Recognition of a bacterial chemotaxis protein by a nanobody

The target is a bacterial chemotaxis protein, or possibly one domain of it. Its binding site is largely helical, with polar residues beside a hydrophobic patch. All structures and outcomes here are computed, so every change in binding is a prediction rather than a measurement.

Target sequence: MKEFIEYLTRQIDAGRDDIMALEKDGRQDDADFAKVRTNIYEVCRTVTNALKDRPNAGAGAVKAQLERFRTAWQAALDKAREHGDARNIVVEETKLAALADVAAHFPEADR

Starting nanobody sequence: QVQLVESGGGLVQAGGSLRLSCAASGADFEFMGMTWFRQAPGKEREFVAAVDPSGDSTTYLPSVKGRFTISRDNAKNTVYLQMSSLKPEDTAVYYCGGGYGSFVNSPYVIDYWGQGTQVTVSS

Here is the predicted structure of the unmutated complex.
Amino acid sequence: MKEFIEYLTRQIDAGRDDIMALEKDGRQDDADFAKVRTNIYEVCRTVTNALKDRPNAGAGAVKAQLERFRTAWQAALDKAREHGDARNIVVEETKLAALADVAAHFPEADR
Amino acid sequence: QVQLVESGGGLVQAGGSLRLSCAASGADFEFMGMTWFRQAPGKEREFVAAVDPSGDSTTYLPSVKGRFTISRDNAKNTVYLQMSSLKPEDTAVYYCGGGYGSFVNSPYVIDYWGQGTQVTVSS
């Protein structure tokens, strides 16, 4: 769990730096998508910190919450595609891509 | 489903104060960054203030910094905007917003919006 939180923190810090540079350069659309991506790493760290220390909680509870996010954001993506909402398609794809990267770094108990 | 309901708006004289509240229901509030935006007639929705999920980090529109304070009470699933030294140019509909993470100072990262509450500042 400690290495996972450190990974998330590095991605958040790098994302903050990217956002700052993009805004300074006047690249606001790129900055907004960097915010979407960075927010996913941040919420995953928040969930991990909130749930890892709760009674009868731990890595399983964190993983379950991340799966609830994935399901919700996939549904939002499907809806955005159904309505041809180009901006929200990119937003939800960005969330899902970041979450997939988070999941790839999630500690596996016996995997 | 997540719902956000604002309250506390109204008519106030310049120099006065108001406290806006935004109550969240059906939400993972403890995981959400919360934000206030405002929209004056004929203008685009403008960022006002944001607070991260823990309440430890806040960001403000420069023109309201020092006059407005955003805070949150995670036990009550509520975010607040304390407005002081109000000016006529603060007149707008104020919207509560929520997004996952702390970067909630752009409308494009906000997943949920309230219906808004009117604030009118008379001279």

Numbering is sequential along each chain, not by antibody convention. In the nanobody's CDR1 loop, F31 rests on target V47 and Q65. In CDR3, Y100 lies against target V43, F69 and W73, and F103 against R16, I19, K35, T38 and N39. The backbones of nanobody Y100, S102 and F103 hydrogen-bond to target N39, while nanobody D111 pairs with target K95. Each mutant is made from the parent sequence, the best nanobody so far, and compared with it.

Versus the parent sequence, the S102V/V109L mutant is probably the weaker binder. L109 leans on target V36 instead of K35, while V102 loses serine's hydrogen bonds to target N39 and E42. Valine has no hydroxyl, and its branching may also disturb the backbone's fit.

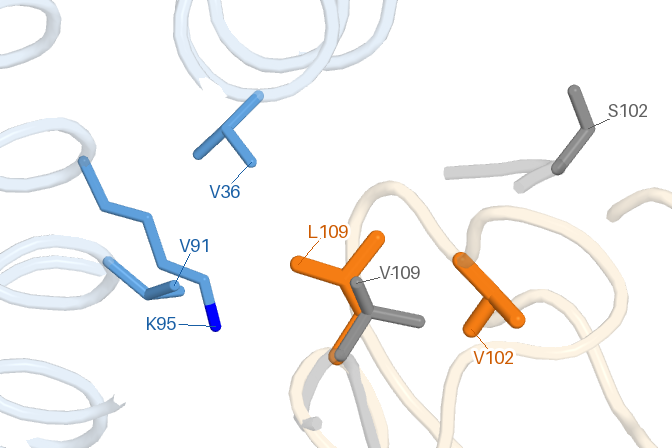
V109L and S102V near target V36, V91 and K95, with the old binder laid onto the new pose, old side chains gray, new ones orange and target residues blue. Dashes in these pictures mark polar contacts in a single prediction; the text counts only contacts that most of the models share.

My guess is that D28L with Y100S weakens binding. L28 settles against target Q65 and F69, which aspartate only grazes. S100 keeps the backbone bond to target N39 but cannot cover V43, F69 and W73, a loss that plausibly outweighs the new contact.

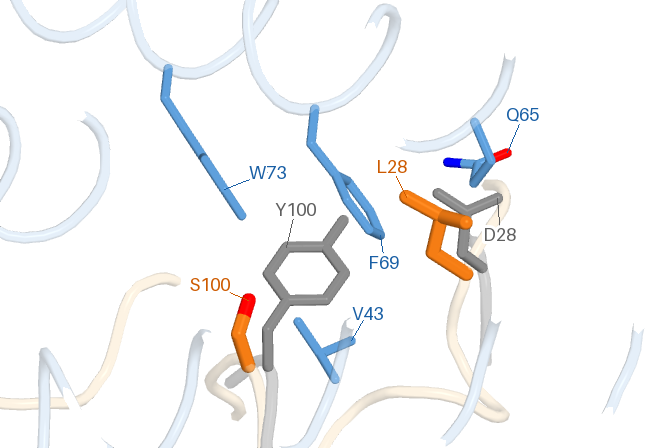
Y100S and D28L with target V43, Q65, F69 and W73.

Against the parent sequence, F31P/D111L likely loses heavily on binding. No reliable pose emerges. The mutations remove the ring resting on target V47 and the charge paired with target K95, and either could matter.

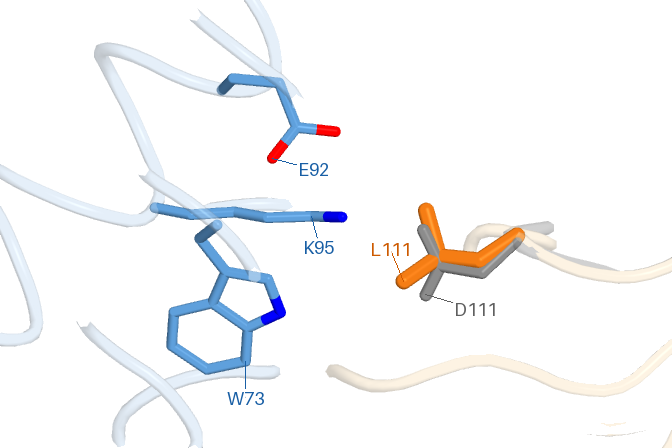
D111L near target W73, E92 and K95, with the mutant laid onto the earlier pose.

In the P107R/V109L mutant, the predicted bond with the target is stronger than in the parent sequence. The longer L109 spans target K35 and V36, and nanobody F31 gains target V43. Neither proline nor arginine at 107 makes steady contact, so any effect there may be indirect. Both mutations are carried forward.

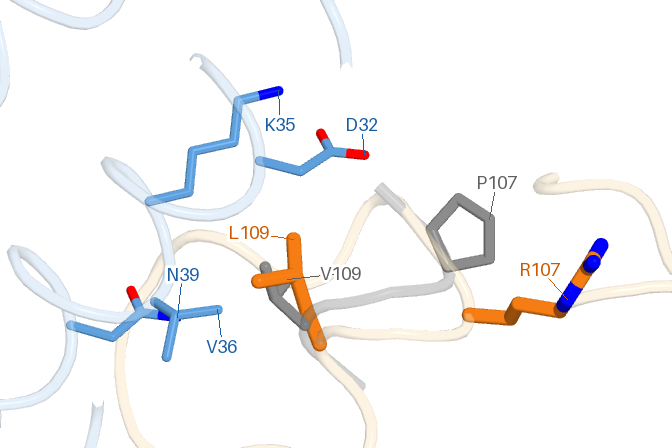
V109L and P107R with target D32, K35, V36 and N39.

The Y100L/G101A mutant is probably a far weaker binder than its parent. In a different pose, L100 lies on target R68 and F69, giving up V43, W73 and the backbone bond to N39. A101 now touches target V43, but its added methyl may be hard to accommodate.

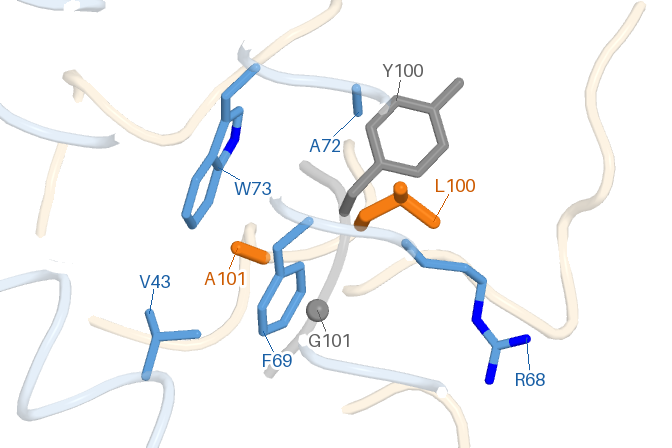
Y100L and G101A near target V43, R68, F69, A72 and W73, with the old binder laid onto the new pose.

I expect F103R with L109Y to weaken binding greatly. Y109 keeps leucine's partners, target K35 and V36. R103 forms a salt bridge with target E42, but abandons most of phenylalanine's packing and brings a positive charge close to target R16. Nanobody S102 also loses its backbone bonds. The new ion pair seems poor compensation.

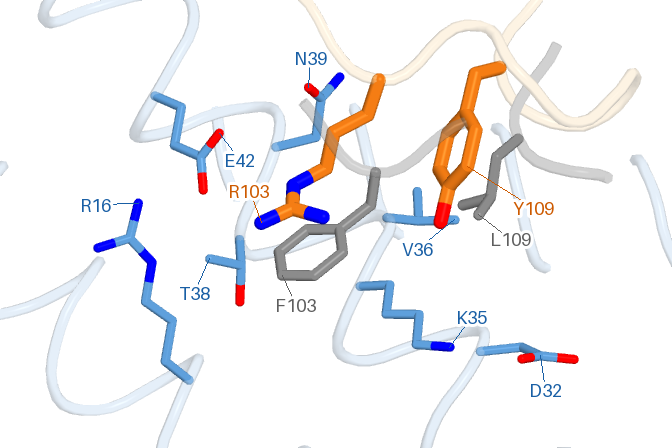
F103R and L109Y with target R16, D32, K35, V36, T38, N39 and E42.

Against the parent sequence, D28W/P53Y likely loses on binding. W28 spreads over target Q65, R68 and F69, and Y53 in CDR2 reaches target T46, where the original residues hardly touch the target. Nanobody F31 slips off target V43, but the contacts do not clearly explain the decline.

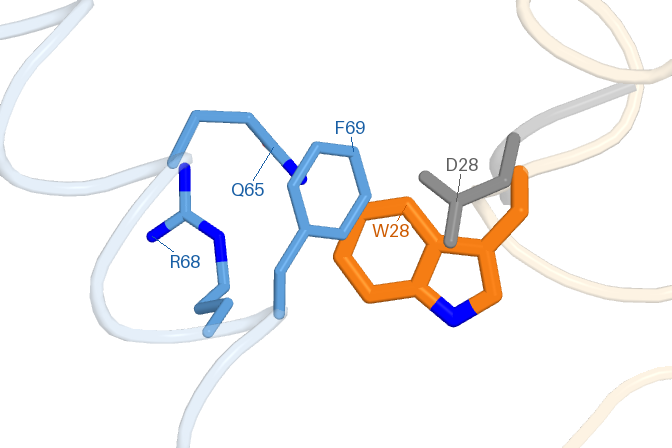
D28W with target Q65, R68 and F69.

With Y100G/S102A, the modelled bond is much weaker than the parent's. G100 merely brushes target F69, and A102 loses serine's bonds to target N39 and E42. The pose shifts, drawing nanobody F31 off target V43 and V47. Trimming both side chains probably leaves the loop poorly supported.

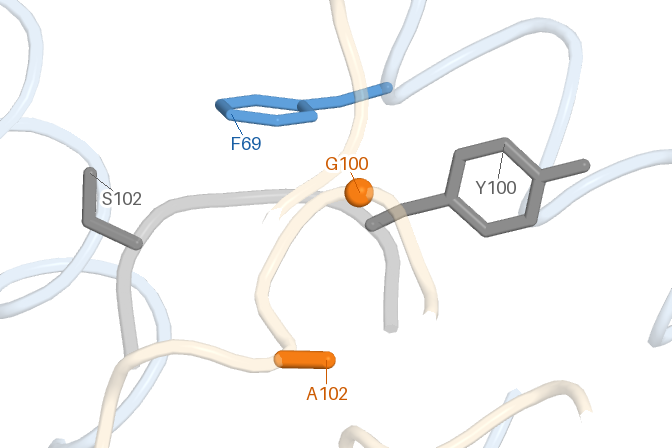
Y100G and S102A near target F69, with the old binder laid onto the new pose.

Versus the parent sequence, Y100L/Y108Q is probably much the weaker binder. L100 retains target N39, V43 and F69 but misses W73, while Q108 trades target R87 for D32. Leucine may be an inadequate substitute for the ring at 100, although it is never tested alone.

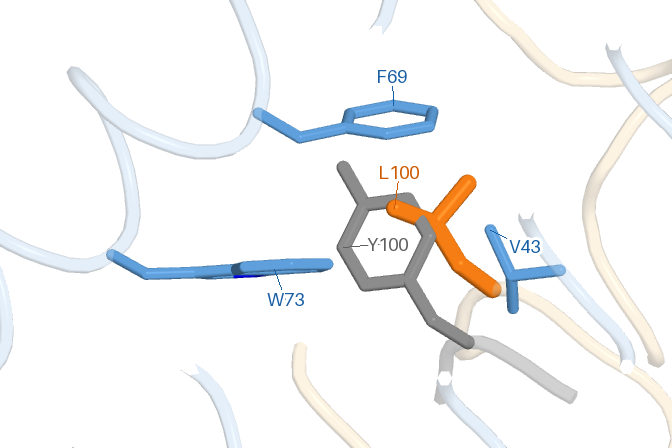
Y100L with target V43, F69 and W73.

My guess is that G99R with Y108R strengthens binding. R99 packs against and hydrogen-bonds to target N39, where glycine has no steady contact. R108 forms a salt bridge with target D32 and a backbone bond to R87, despite their like charges. Nanobody D28 also engages target Q65 and R68, and F31 exchanges target V43 for L51. These gains may jointly explain the result, and the mutant becomes the parent sequence.

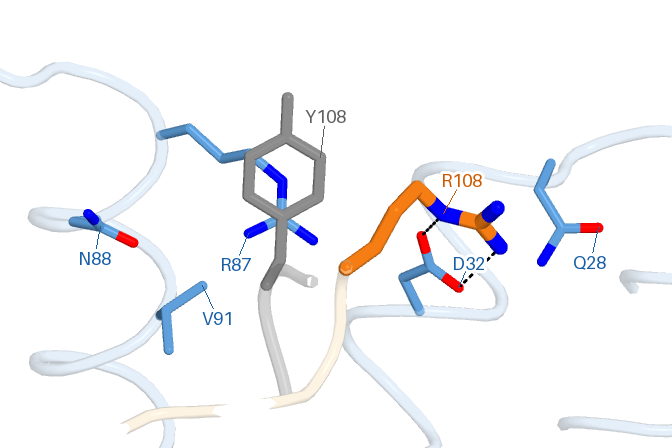
Y108R with target Q28, D32, R87, N88 and V91.

Against this parent, V104S/N105I likely loses by a wide margin. Neither position holds the target steadily before or after. Yet nanobody R99 and S102 lose hydrogen bonds to target N39, Y100 leaves target W73, and new contacts gather at target T46. The mutated residues may help shape the loop.

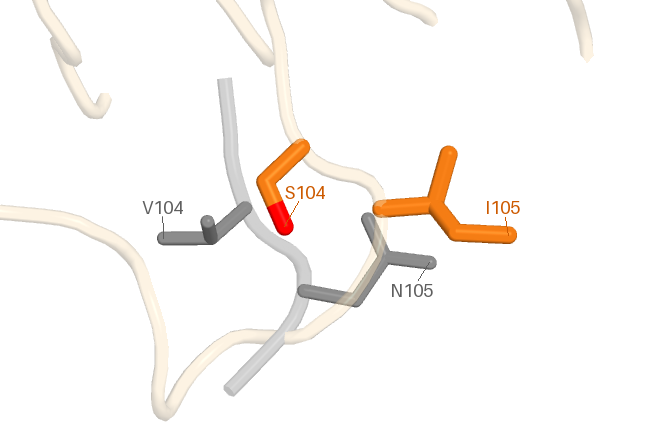
V104S and N105I, with no target residue close enough to be drawn.

In the N105G/R108Y mutant, the computed bond is far weaker than in the parent sequence. Y108 rests on target R87 without the salt bridge to D32. Position 105 still makes no steady contact, but nanobody R99 loses its bond to target N39, and L109 leaves target D32 and K35. Glycine may loosen the loop.

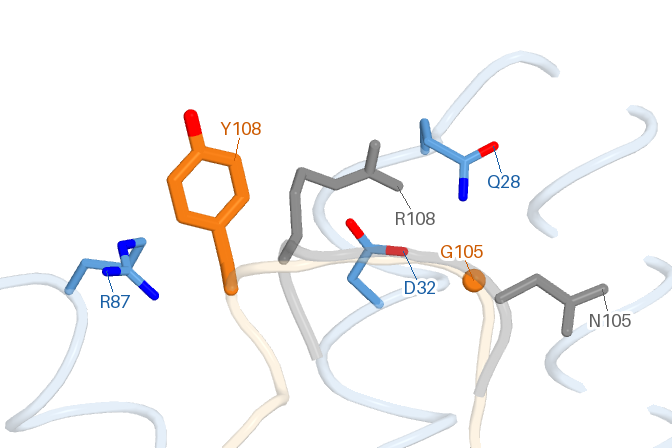
R108Y and N105G with target Q28, D32 and R87.

The F31W/D111W mutant is probably a far weaker binder than the parent. W31 keeps target V47 and L51 and adds A50, but gives up Q65 and F69. W111 replaces the salt bridge to target K95 with packing on I40 and K95, and nanobody S102 lets go of target N39. Bulk apparently does not make up for the lost polar bonds.

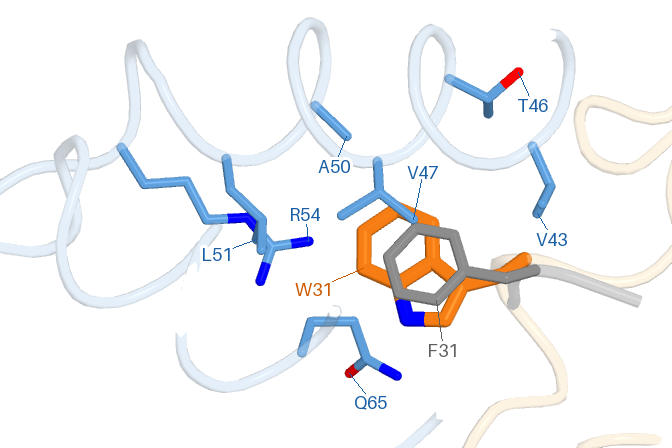
F31W with target V43, T46, V47, A50, L51, R54 and Q65.

I expect F31L with D111K to weaken binding sharply. The complex cannot be modelled with confidence. Leucine offers the target's V47 patch less surface than phenylalanine, and lysine would face a like charge in target K95, though it might pair with E92. The two effects cannot be separated.

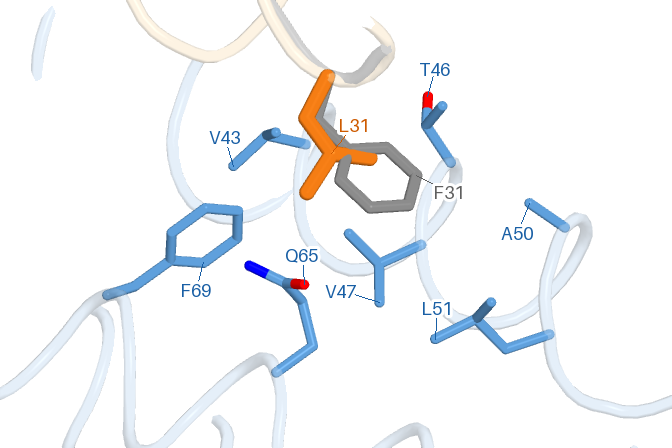
F31L near target V43, T46, V47, A50, L51, Q65 and F69, with the mutant laid onto the earlier pose.

Against the parent sequence, D28L/S102N likely loses heavily. L28 still touches target Q65 but cannot keep aspartate's hydrogen bond to it or the salt bridge to R68. N102, though polar, loses serine's bonds to target N39. As the pose shifts, nanobody F31 and Y100 also shed contacts.

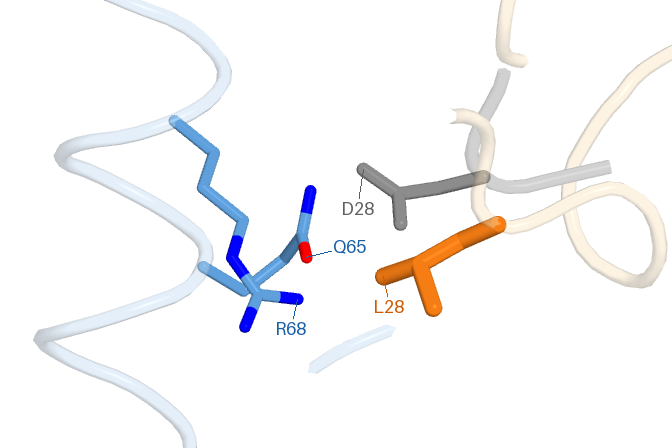
D28L with target Q65 and R68.

With R99D/G101S, the predicted bond is much weaker than the parent's. No trustworthy pose is found. Aspartate may be too short to take over arginine's contact with target N39, and serine may crowd the spot where glycine skims target N39 and V43.

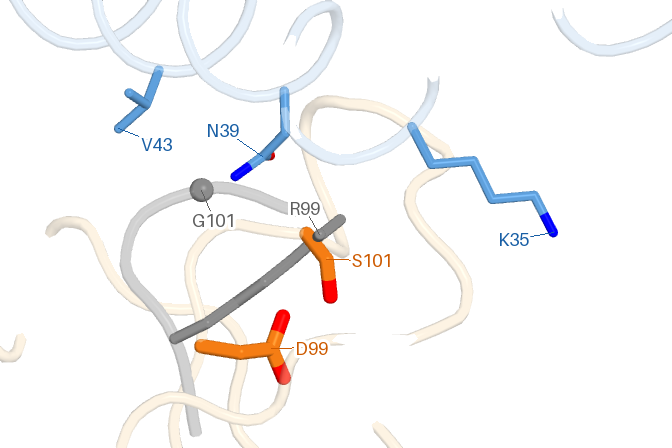
G101S and R99D near target K35, N39 and V43, with the mutant laid onto the earlier pose.

Versus the parent sequence, R99Y/R108Y is probably an equally good binder. Y99 loses target N39, and Y108 swaps the salt bridge to target D32 for packing on R87. In the shifted pose, nanobody Y100 regains target V43, F103 reaches target I19, and the S102 backbone bonds to target E42, perhaps balancing the losses. Neither arginine appears indispensable, but the parent sequence stands.

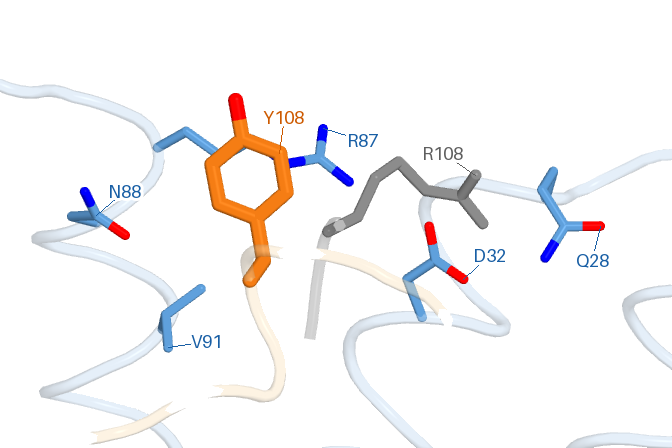
R108Y with target Q28, D32, R87, N88 and V91.

My guess is that S102F with R108Y strengthens binding. F102 gives up serine's side-chain bond to target N39 but preserves the backbone bond and lays its ring against E42. Neighboring F103 gains target R16, I19 and K35, although R99 loses its hydrogen bond to target N39 and Y100 leaves W73. Y108 makes no steady contact, which suggests, without proving, that F102 supplies the gain. Both mutations are kept.

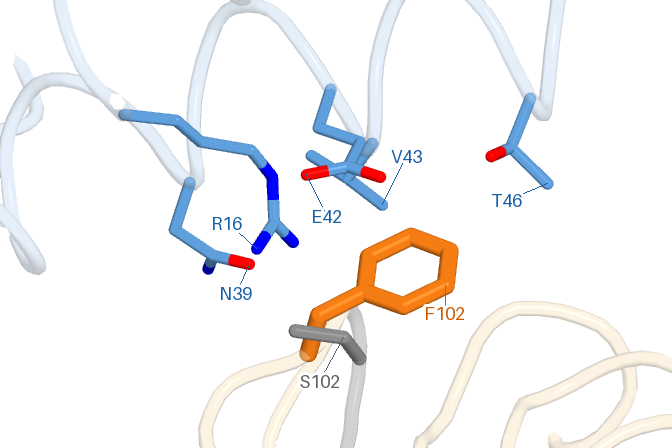
S102F with target R16, N39, E42, V43 and T46.

This mutant is the best overall, predicted to bind far better than the starting nanobody. It carries G99R, S102F, P107R and V109L, with the original tyrosine restored at 108.

Final nanobody sequence: QVQLVESGGGLVQAGGSLRLSCAASGADFEFMGMTWFRQAPGKEREFVAAVDPSGDSTTYLPSVKGRFTISRDNAKNTVYLQMSSLKPEDTAVYYCGGRYGFFVNSRYLIDYWGQGTQVTVSS

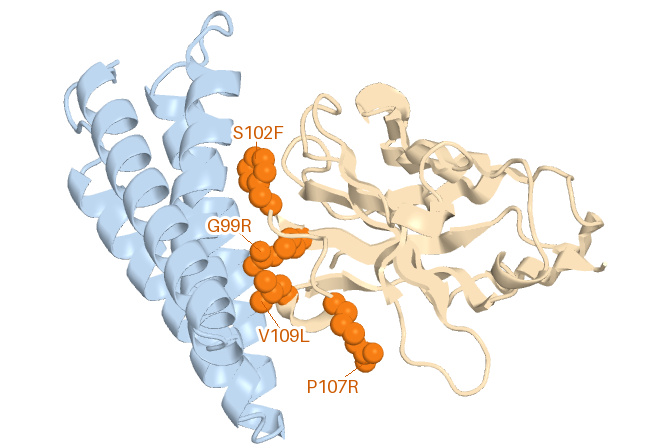
The whole final complex, with the target pale blue, the nanobody pale orange and side chains that differ from the start as orange spheres.

The predictions favor a CDR3 whose backbone hydrogen-bonds to target N39 at positions 100 and 102, with aromatic rings around it: Y100 on target F69, F102 on E42, and F103 across R16, I19, K35, T38 and N39. At 102, keeping the backbone bond seems to matter more than polarity, since the mutants with valine, alanine or asparagine all lose it. Nanobody R99 and L109 add packing on target N39 and K35. In CDR1, phenylalanine at 31 suits target V47, A50 and L51. Acidic nanobody residues meet the site's basic ones, D28 with R68, E30 with R54, and D111 with K95.

The predictions disfavor smaller side chains at nanobody position 100, a positive charge at 103, and replacing F31 and D111 together. Changes at G101, V104 and N105 also accompany large predicted losses, although these residues have little contact with the target in their parent designs. Because every mutant carries two mutations, these preferences remain inferences about individual positions.